Student: The target is YmaF from Sporomusaceae: MSEEQERKPGHEDNEGRRGVHVHGYNTLTEVADEHQHVIMGVSAPARLAEGSHIHRVRGRTSFHVDHWHWYDVLSGPAVAMPGGQHIHYFAGETSFDDNHTHDYSGVLGLSPDVMDDDCDDDKYYMMKPKYPKRD

The starting nanobody, numbered sequentially, is: QVQLVQSGGGLVQAGGSLRLSCAASVRGFRIAFLGWYRQAPGKQRELVADINGGGQTLYADSGKGRFTISRDNAKNTVYLQMNRLKPEDTAVYYCHAVIKSDVLIPAWGQGTQVTVSS

The predicted pose of the binder on its target:
């Protein structure tokens, strides 16, 4: 689901305008060694891949049972949602710490689909927020 | 390879209920999400509900409060209980899986028609 309106030399990242956005996430690992951890945070900005865009999801799990794990994965491509918004799926296995790992899976939460925001020549500045900034 | 075999669906009167089932056959891969999308004629396919391996659920607003997703991880089977059905729920319902590999790979069931008459 990519809208290829216009491309210019050196402006190939019209999809990269979507790349300035991020997604929040909040999920639980699967149970391992009789416990689980929270995985929550904010993704890295989008980058072009897979005919769409993806996000890196990395961080530390919550500290539970005297340890934490690292996680570091790339999401799947954007999945369109009603209202001009989208999500991404992510899944992985944590680092091996305290003699175990956890599987995890989550969803990068809703973010506006800005592929029709006209980042092209004559309308790029229309990507600003629709509301006045509060001072 | 992943095979998603759906069952359930059909014609039901408004206010009625249906239960959809989807059995996933997966060799050597783990399924990160199982769920349901639907597509009405002339409309974009949209999420209905997802559930991950840890049992966490996500529901689209259109069916929230009326639809319940559940998963039997031992059988890799997902169920969608749809209650108080409305004509607006008429669509082809697709089972959907997100397969955990070195990348995330979507898989889709064959689709089943759900028709809600007024």
């Amino acid at each position: 689901m990519s809208e290829e309106q216009e491309r210019k030399p050196g402006h190939e990242d019209n999809e990269g305008r979507r790349g300035v956005h991020v997604h929040g996430y909040n999920t639980l690992t699967e149970v391992a060694d009789e416990h689980q951890h929270v995985i929550m945070g904010v993704s890295a900005p989008a980058r072009l891949a897979e005919g769409s865009h993806i996000h890196r999801v990395r961080g530390r799990t919550s500290f539970h049972v005297d340890h934490w794990h690292w996680y570091d994965v790339l999401s799947g491509p954007a999945v369109a949602m009603p209202g001009g918004q989208h999500i991404h799926y992510f899944a992985g296995e944590t680092s091996f710490d305290d003699n175990h790992t956890h599987d995890y899976s989550g969803v990068l939460g809703l973010s506006p689909d800005v592929m029709d925001d006209d980042c092209d020549d004559d309308k790029y500045y229309m990507m600003k927020p629709k509301y006045p900034k509060r001072d | 390879q992943v095979q998603l075999v759906q069952s359930g669906g059909g014609l039901v009167q408004a206010g009625g209920s249906l239960r959809l089932s989807c059995a996933a056959s997966v060799r050597g891969f783990r399924i990160a999400f199982l769920g349901w999308y639907r597509q009405a004629p002339g409309k974009q396919r949209e999420l209905v509900a997802d559930i991950n391996g840890g049992g966490q659920t996500l529901y689209a607003d259109s069916g929230k409060g009326r639809f319940t997703i559940s998963r039997d991880n031992a059988k890799n089977t997902v169920y969608l209980q749809m209650n108080r059905l409305k004509p607006e729920d008429t669509a082809v319902y697709y089972c959907h899986a997100v397969i955990k590999s070195d990348v995330l790979i979507p898989a889709w069931g064959q689709g089943t028609q759900v028709t809600v008459s007024s």

Tutor: Every structure and outcome here is a computed prediction, not a measurement.

Student: In the binder's CDR2, N52 hydrogen-bonds to target S105 and G54 grazes target E30, while CDR3's L104 rests on target Y89 and F90. Would N52R/G54I/L104N likely compromise the binder's hold?

Tutor: Yes, severely, by prediction. I54 gains packing, but R52 loses the S105 bonds and N104 leaves the aromatic pair. Either loss could be responsible.

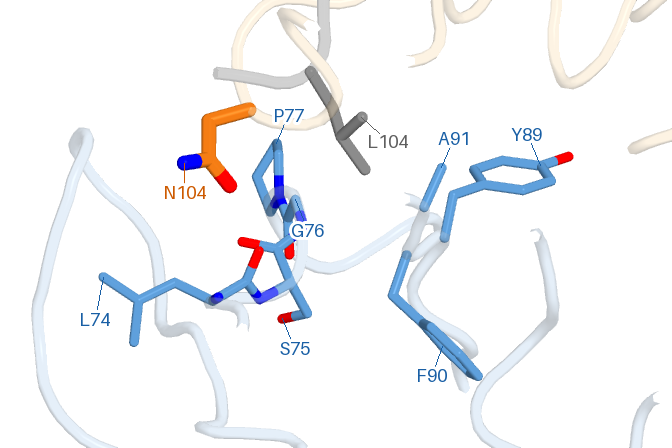
L104N near target Y89 and F90, with the old side chain gray, the new orange and target residues blue. Dashes in these pictures mark polar contacts in a single prediction; the discussion ignores those that don't recur across predictions.

Student: In CDR1, A32's backbone bonds to target S105, and F33 covers target Y89 and S105 through V107. Binder D50 and V98 also meet Y89. What affinity change is expected for A32P/F33Y/D50N/V98S?

Tutor: A large decrease, with no reliable binding arrangement. Disturbing three neighbors of Y89 together may be too much.

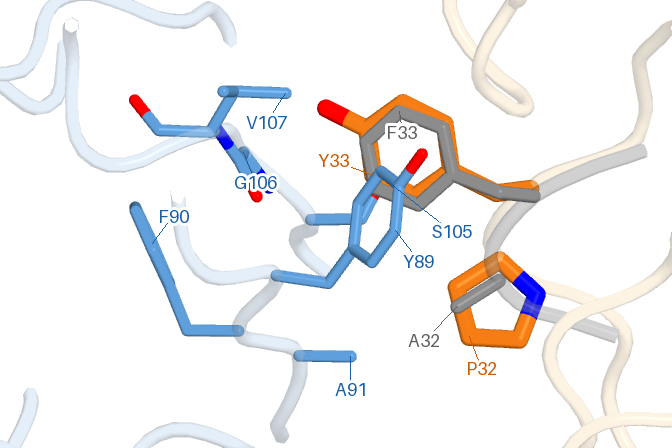
F33Y and A32P beside target Y89 and S105.

Student: CDR2's Q56 hydrogen-bonds to target T27 and L28. Is G54N/Q56I/L104S a stronger binder than the template, still our starting design?

Tutor: No, it is predicted to be about equivalent. N54 bonds to the backbone of target L28 and T29, and binder V103 takes over packing against Y89 and F90. These gains may offset the lost Q56 bonds and L104 packing. The template stays.

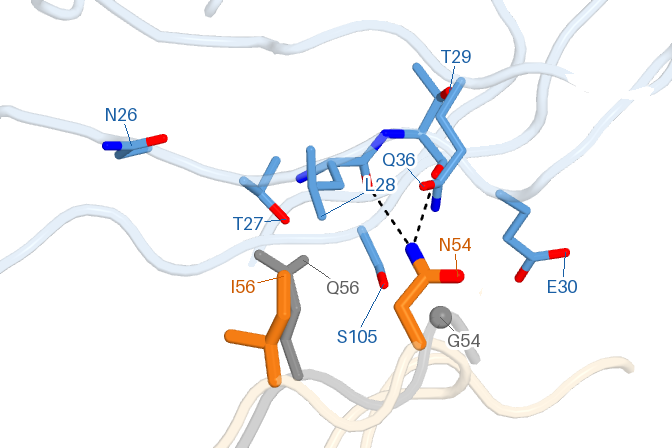
Q56I and G54N along target N26 through E30.

Student: CDR1's R30 forms salt bridges with target E30 and D103, and CDR2's G53 skims target E30 and S105. Is R30K/F33L/D50A/G53L likely to make the binder stickier?

Tutor: No, likely far less sticky, and its placement is uncertain. Alanine cannot keep D50's hydrogen bond to target Y89, one of several possible causes.

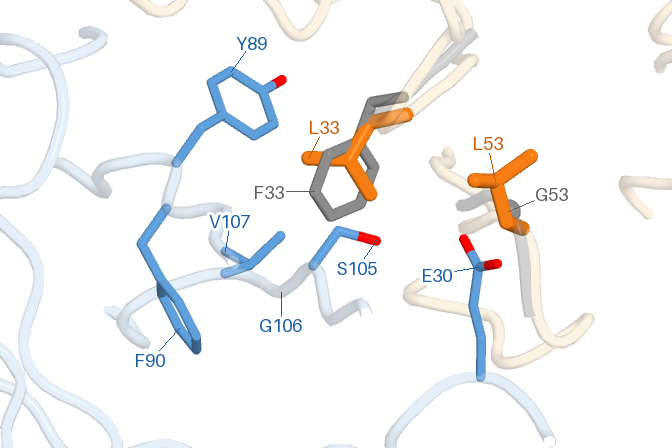
F33L and G53L near target E30, Y89 and S105.

Student: Binder F33 and L104 both touch target Y89. Does F33L/G53D/L104K hold on as well as the template?

Tutor: No, it is predicted to hold far less well, with no clear docking position. Reduced hydrophobic cover over Y89 may contribute.

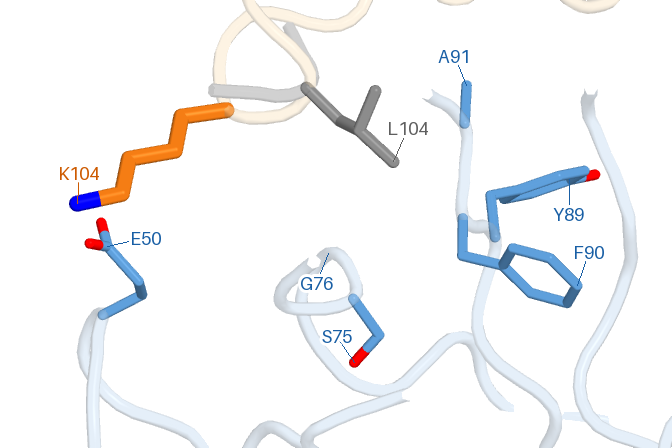
L104K overlaid on the template's pose, near target Y89 and F90.

Student: D50M/N52T/G53R/V98F alters contacts with target Y89 and S105. Is it correct that it outperforms the template?

Tutor: Incorrect; it greatly underperforms in the predictions, which give no dependable complex. Larger side chains may crowd the interface while displacing hydrogen bonds.

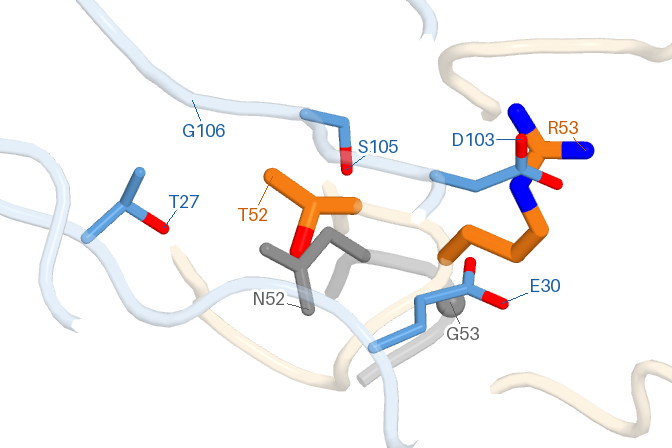
N52T and G53R near target E30 and S105.

Student: Binder A32, F33 and N52 all meet target S105. Would A32T/F33Q/N52K/G54Y likely compromise the hold?

Tutor: Yes, likely by a lot. The new contacts are uncertain, but flexible glutamine and lysine may fit this strand less well than a flat ring and a short amide.

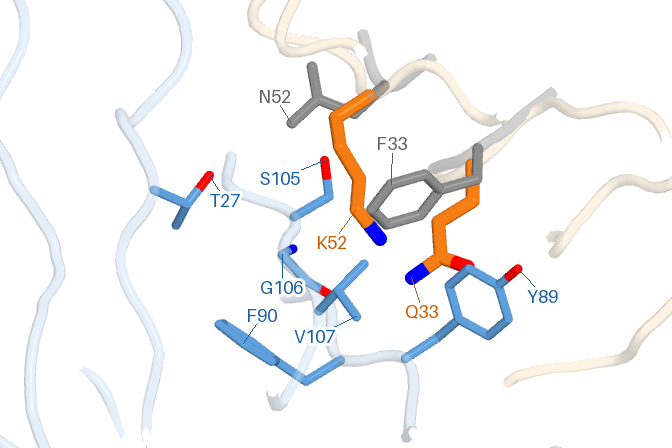
F33Q and N52K overlaid on the template's pose, near target Y89 and S105.

Student: CDR2's L58 lies against target V107, and D50 bonds to target Y89. What affinity change is expected for D50G/G54T/L58I/L104V?

Tutor: A large decrease. G50 makes no lasting contact, I58 only brushes V107, and V104 shifts to target P77. The hydrophobic patch around Y89 seems less well held.

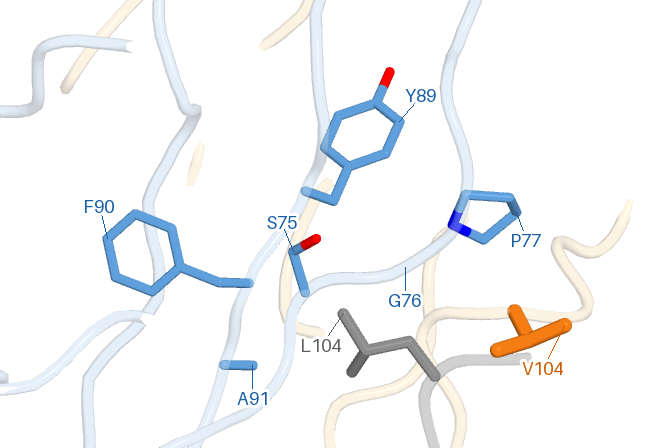
L104V near target P77, Y89 and F90.

Student: CDR3's H96 also leans on target Y89. Is A32G/D50N/G53R/H96E a stronger binder?

Tutor: No, it is predicted to be much weaker, without a well-defined placement. Burying glutamate beside Y89 could be costly, though no substitution is isolated.

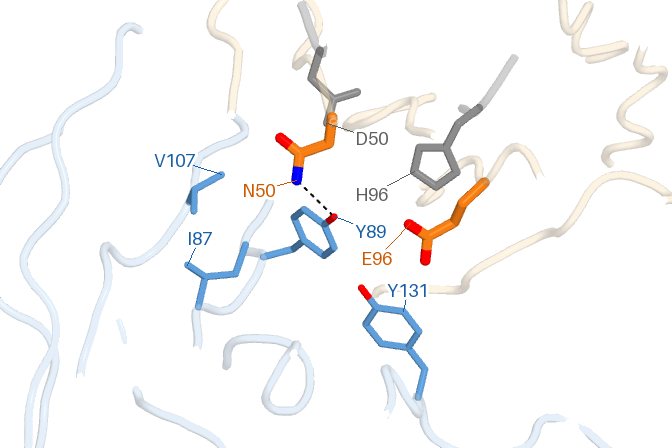
D50N and H96E around target I87, Y89 and V107.

Student: N52L/G54N/Q56I/V98I replaces the binder's hydrogen-bonding partners for target S105 and T27. Is it likely stickier?

Tutor: No, likely less sticky. I98 retains Y89 packing and N54 bonds to target T27 and L28, but L52 only rests on target G106. Leucine cannot reproduce asparagine's side-chain bonds, which may explain the drop.

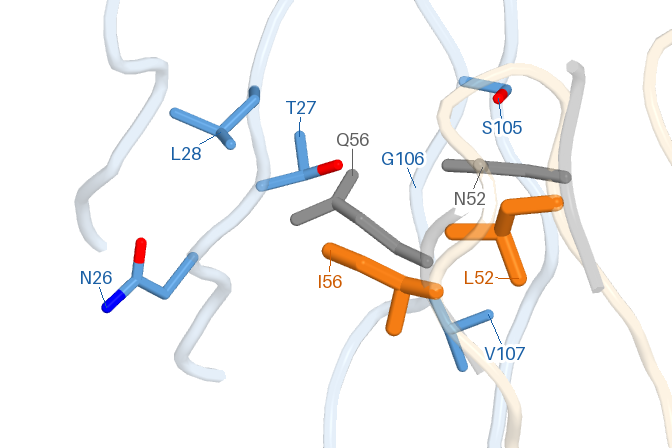
N52L and Q56I near target T27, S105 and G106.

Student: R30N/F33Y/Q56L changes residues touching target D103, Y89 and T27, respectively. Does it hold on as well?

Tutor: No, the modelled hold is far poorer and the arrangement unclear. Asparagine cannot form R30's salt bridges, and tyrosine's extra hydroxyl may not fit.

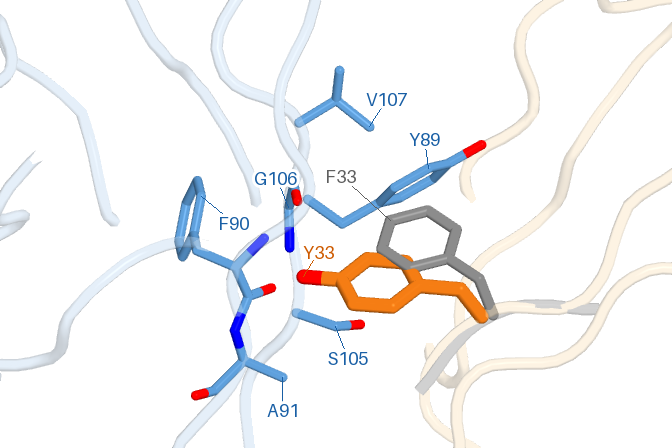
F33Y overlaid on the template's pose, near target Y89 and V107.

Student: CDR3's K100 lies along target A91 and G92 and pairs with target D103. Is it correct that G54N/Q56I/K100R outperforms the template?

Tutor: Correct; it is predicted to bind better and becomes the template. N54 bonds to the backbone of target L28 and T29, I56 touches target T27, and R100 keeps lysine's contacts. Arginine's broad charged group may suit D103 better, but the contacts don't establish that.

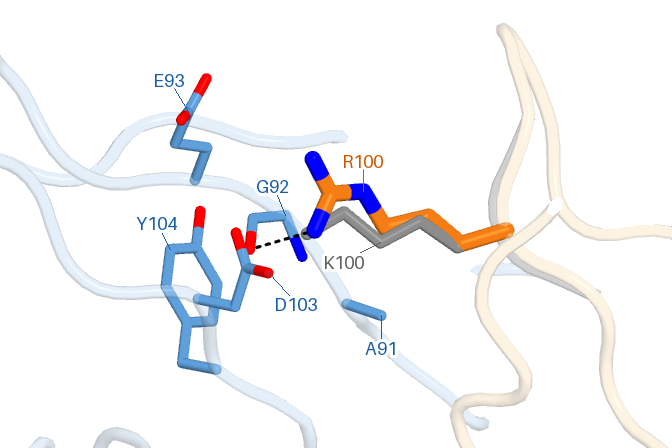
K100R beside target A91, G92 and D103.

Student: Binder F29 and T57 make no consistent contact, I56 touches target T27, and L104 still covers target Y89 and F90. Would F29S/I56Q/T57L/L104S likely compromise the hold?

Tutor: Unlikely; the predicted hold tightens, and this becomes the template. Q56 bonds to target N26's backbone and to T27. S104 hardly reaches the target, but binder V103 now packs against target F90 and A91, perhaps given room by serine. S29 and L57 still lack contacts that would explain the gain.

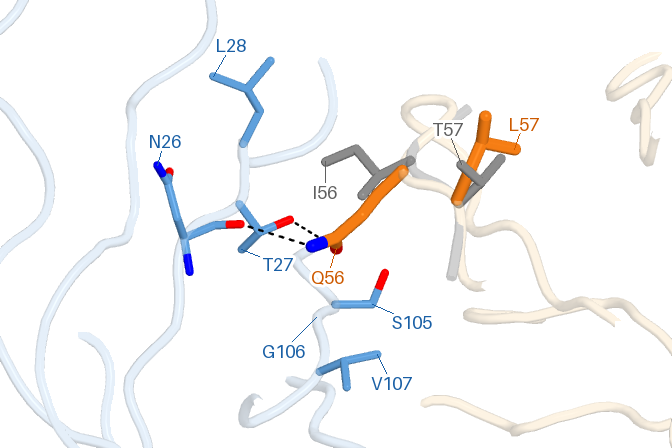
I56Q and T57L near target N26, T27 and L28.

Student: Binder R30 now pairs only with target D103, while F33 and N52 still engage target S105. What affinity change is expected for R30H/A32H/F33Q/N52Y?

Tutor: A large decrease, with no trustworthy geometry. A salt bridge, aromatic packing and hydrogen bonds are probably disrupted together.

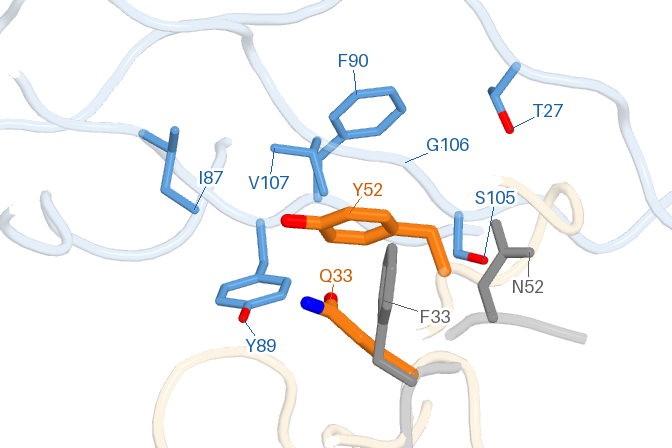
F33Q and N52Y overlaid on the template's pose, near target Y89 and S105.

Student: Binder L58 sits against target Y89 and V107, and S104 grazes target G76 and P77. Is L57I/L58I/S104L a stronger binder?

Tutor: No, it is predicted to be weaker. L104 regains Y89 and F90, but V103 loses F90 and A91, and I58 loses Y89. The restored leucine may displace more useful packing, though the other substitutions could matter too.

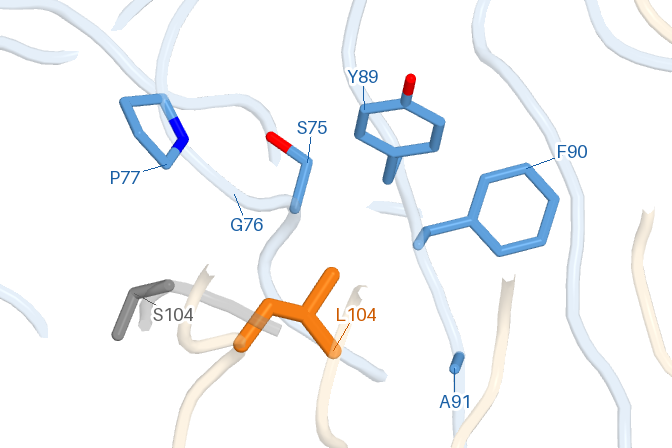
S104L near target P77, Y89 and F90.

Student: Binder R30 and R100 both form salt bridges with target D103. Is R30L/G53P/L58H/R100K likely stickier?

Tutor: No, likely far less sticky, with its position unresolved. Leucine removes a charge, and proline may distort CDR2.

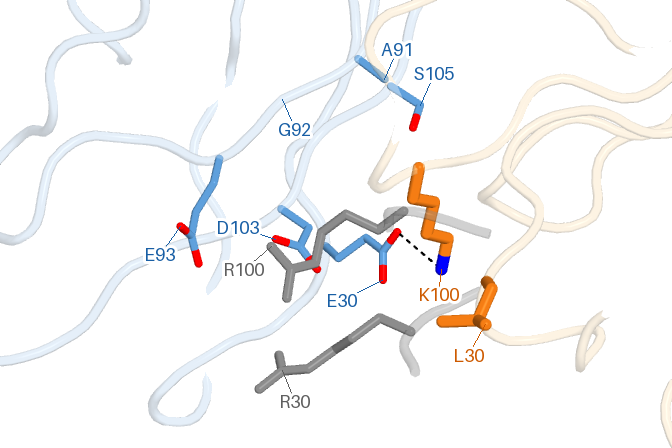
R100K and R30L around target E30 and D103.

Student: R30Y/N52T/L58Y/R100S replaces both those arginines, plus partners of target S105 and V107. Does it hold on as well?

Tutor: No, it is predicted to hold far less well, and no convincing complex emerges. Leaving D103 without either positive partner is a plausible contributor.

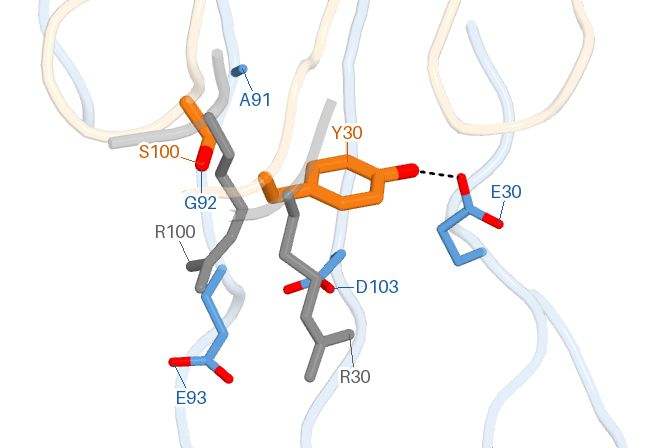
R100S and R30Y near target G92 and D103.

Student: Which design comes out best?

Tutor: The one carrying F29S/G54N/T57L/K100R/L104S, predicted to bind far better than the start: QVQLVQSGGGLVQAGGSLRLSCAASVRGSRIAFLGWYRQAPGKQRELVADINGNGQLLYADSGKGRFTISRDNAKNTVYLQMNRLKPEDTAVYYCHAVIRSDVSIPAWGQGTQVTVSS

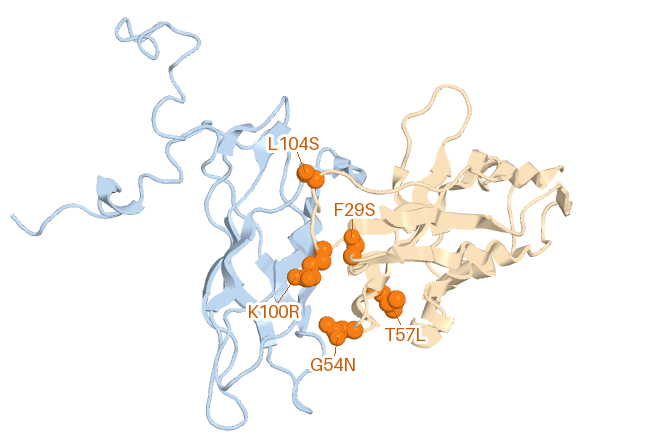
The final complex, with the target pale blue, the binder pale orange and side chains that differ from the start as orange spheres.

Student: What does this target want from a binder?

Tutor: The predictions favor surrounding target Y89 with binder F33, L58, H96 and V98, while Y37 and D50 hydrogen-bond to it. Framework Y37 and L47 extend the packing to target V79 and M81, and a small serine at binder position 104 seems to let V103 reach target F90 and A91.

Around that patch, they favor amides in CDR2: N52 for target S105, N54 for the backbone of target L28 and T29, and Q56 for target N26 and T27. Arginines at binder positions 30 and 100 complement target D103.

They disfavor replacing binder R30, F33, D50 or N52, or adding a side chain at G53. Every variant doing so fares worse, although each carries several substitutions, so the individual costs remain inferences.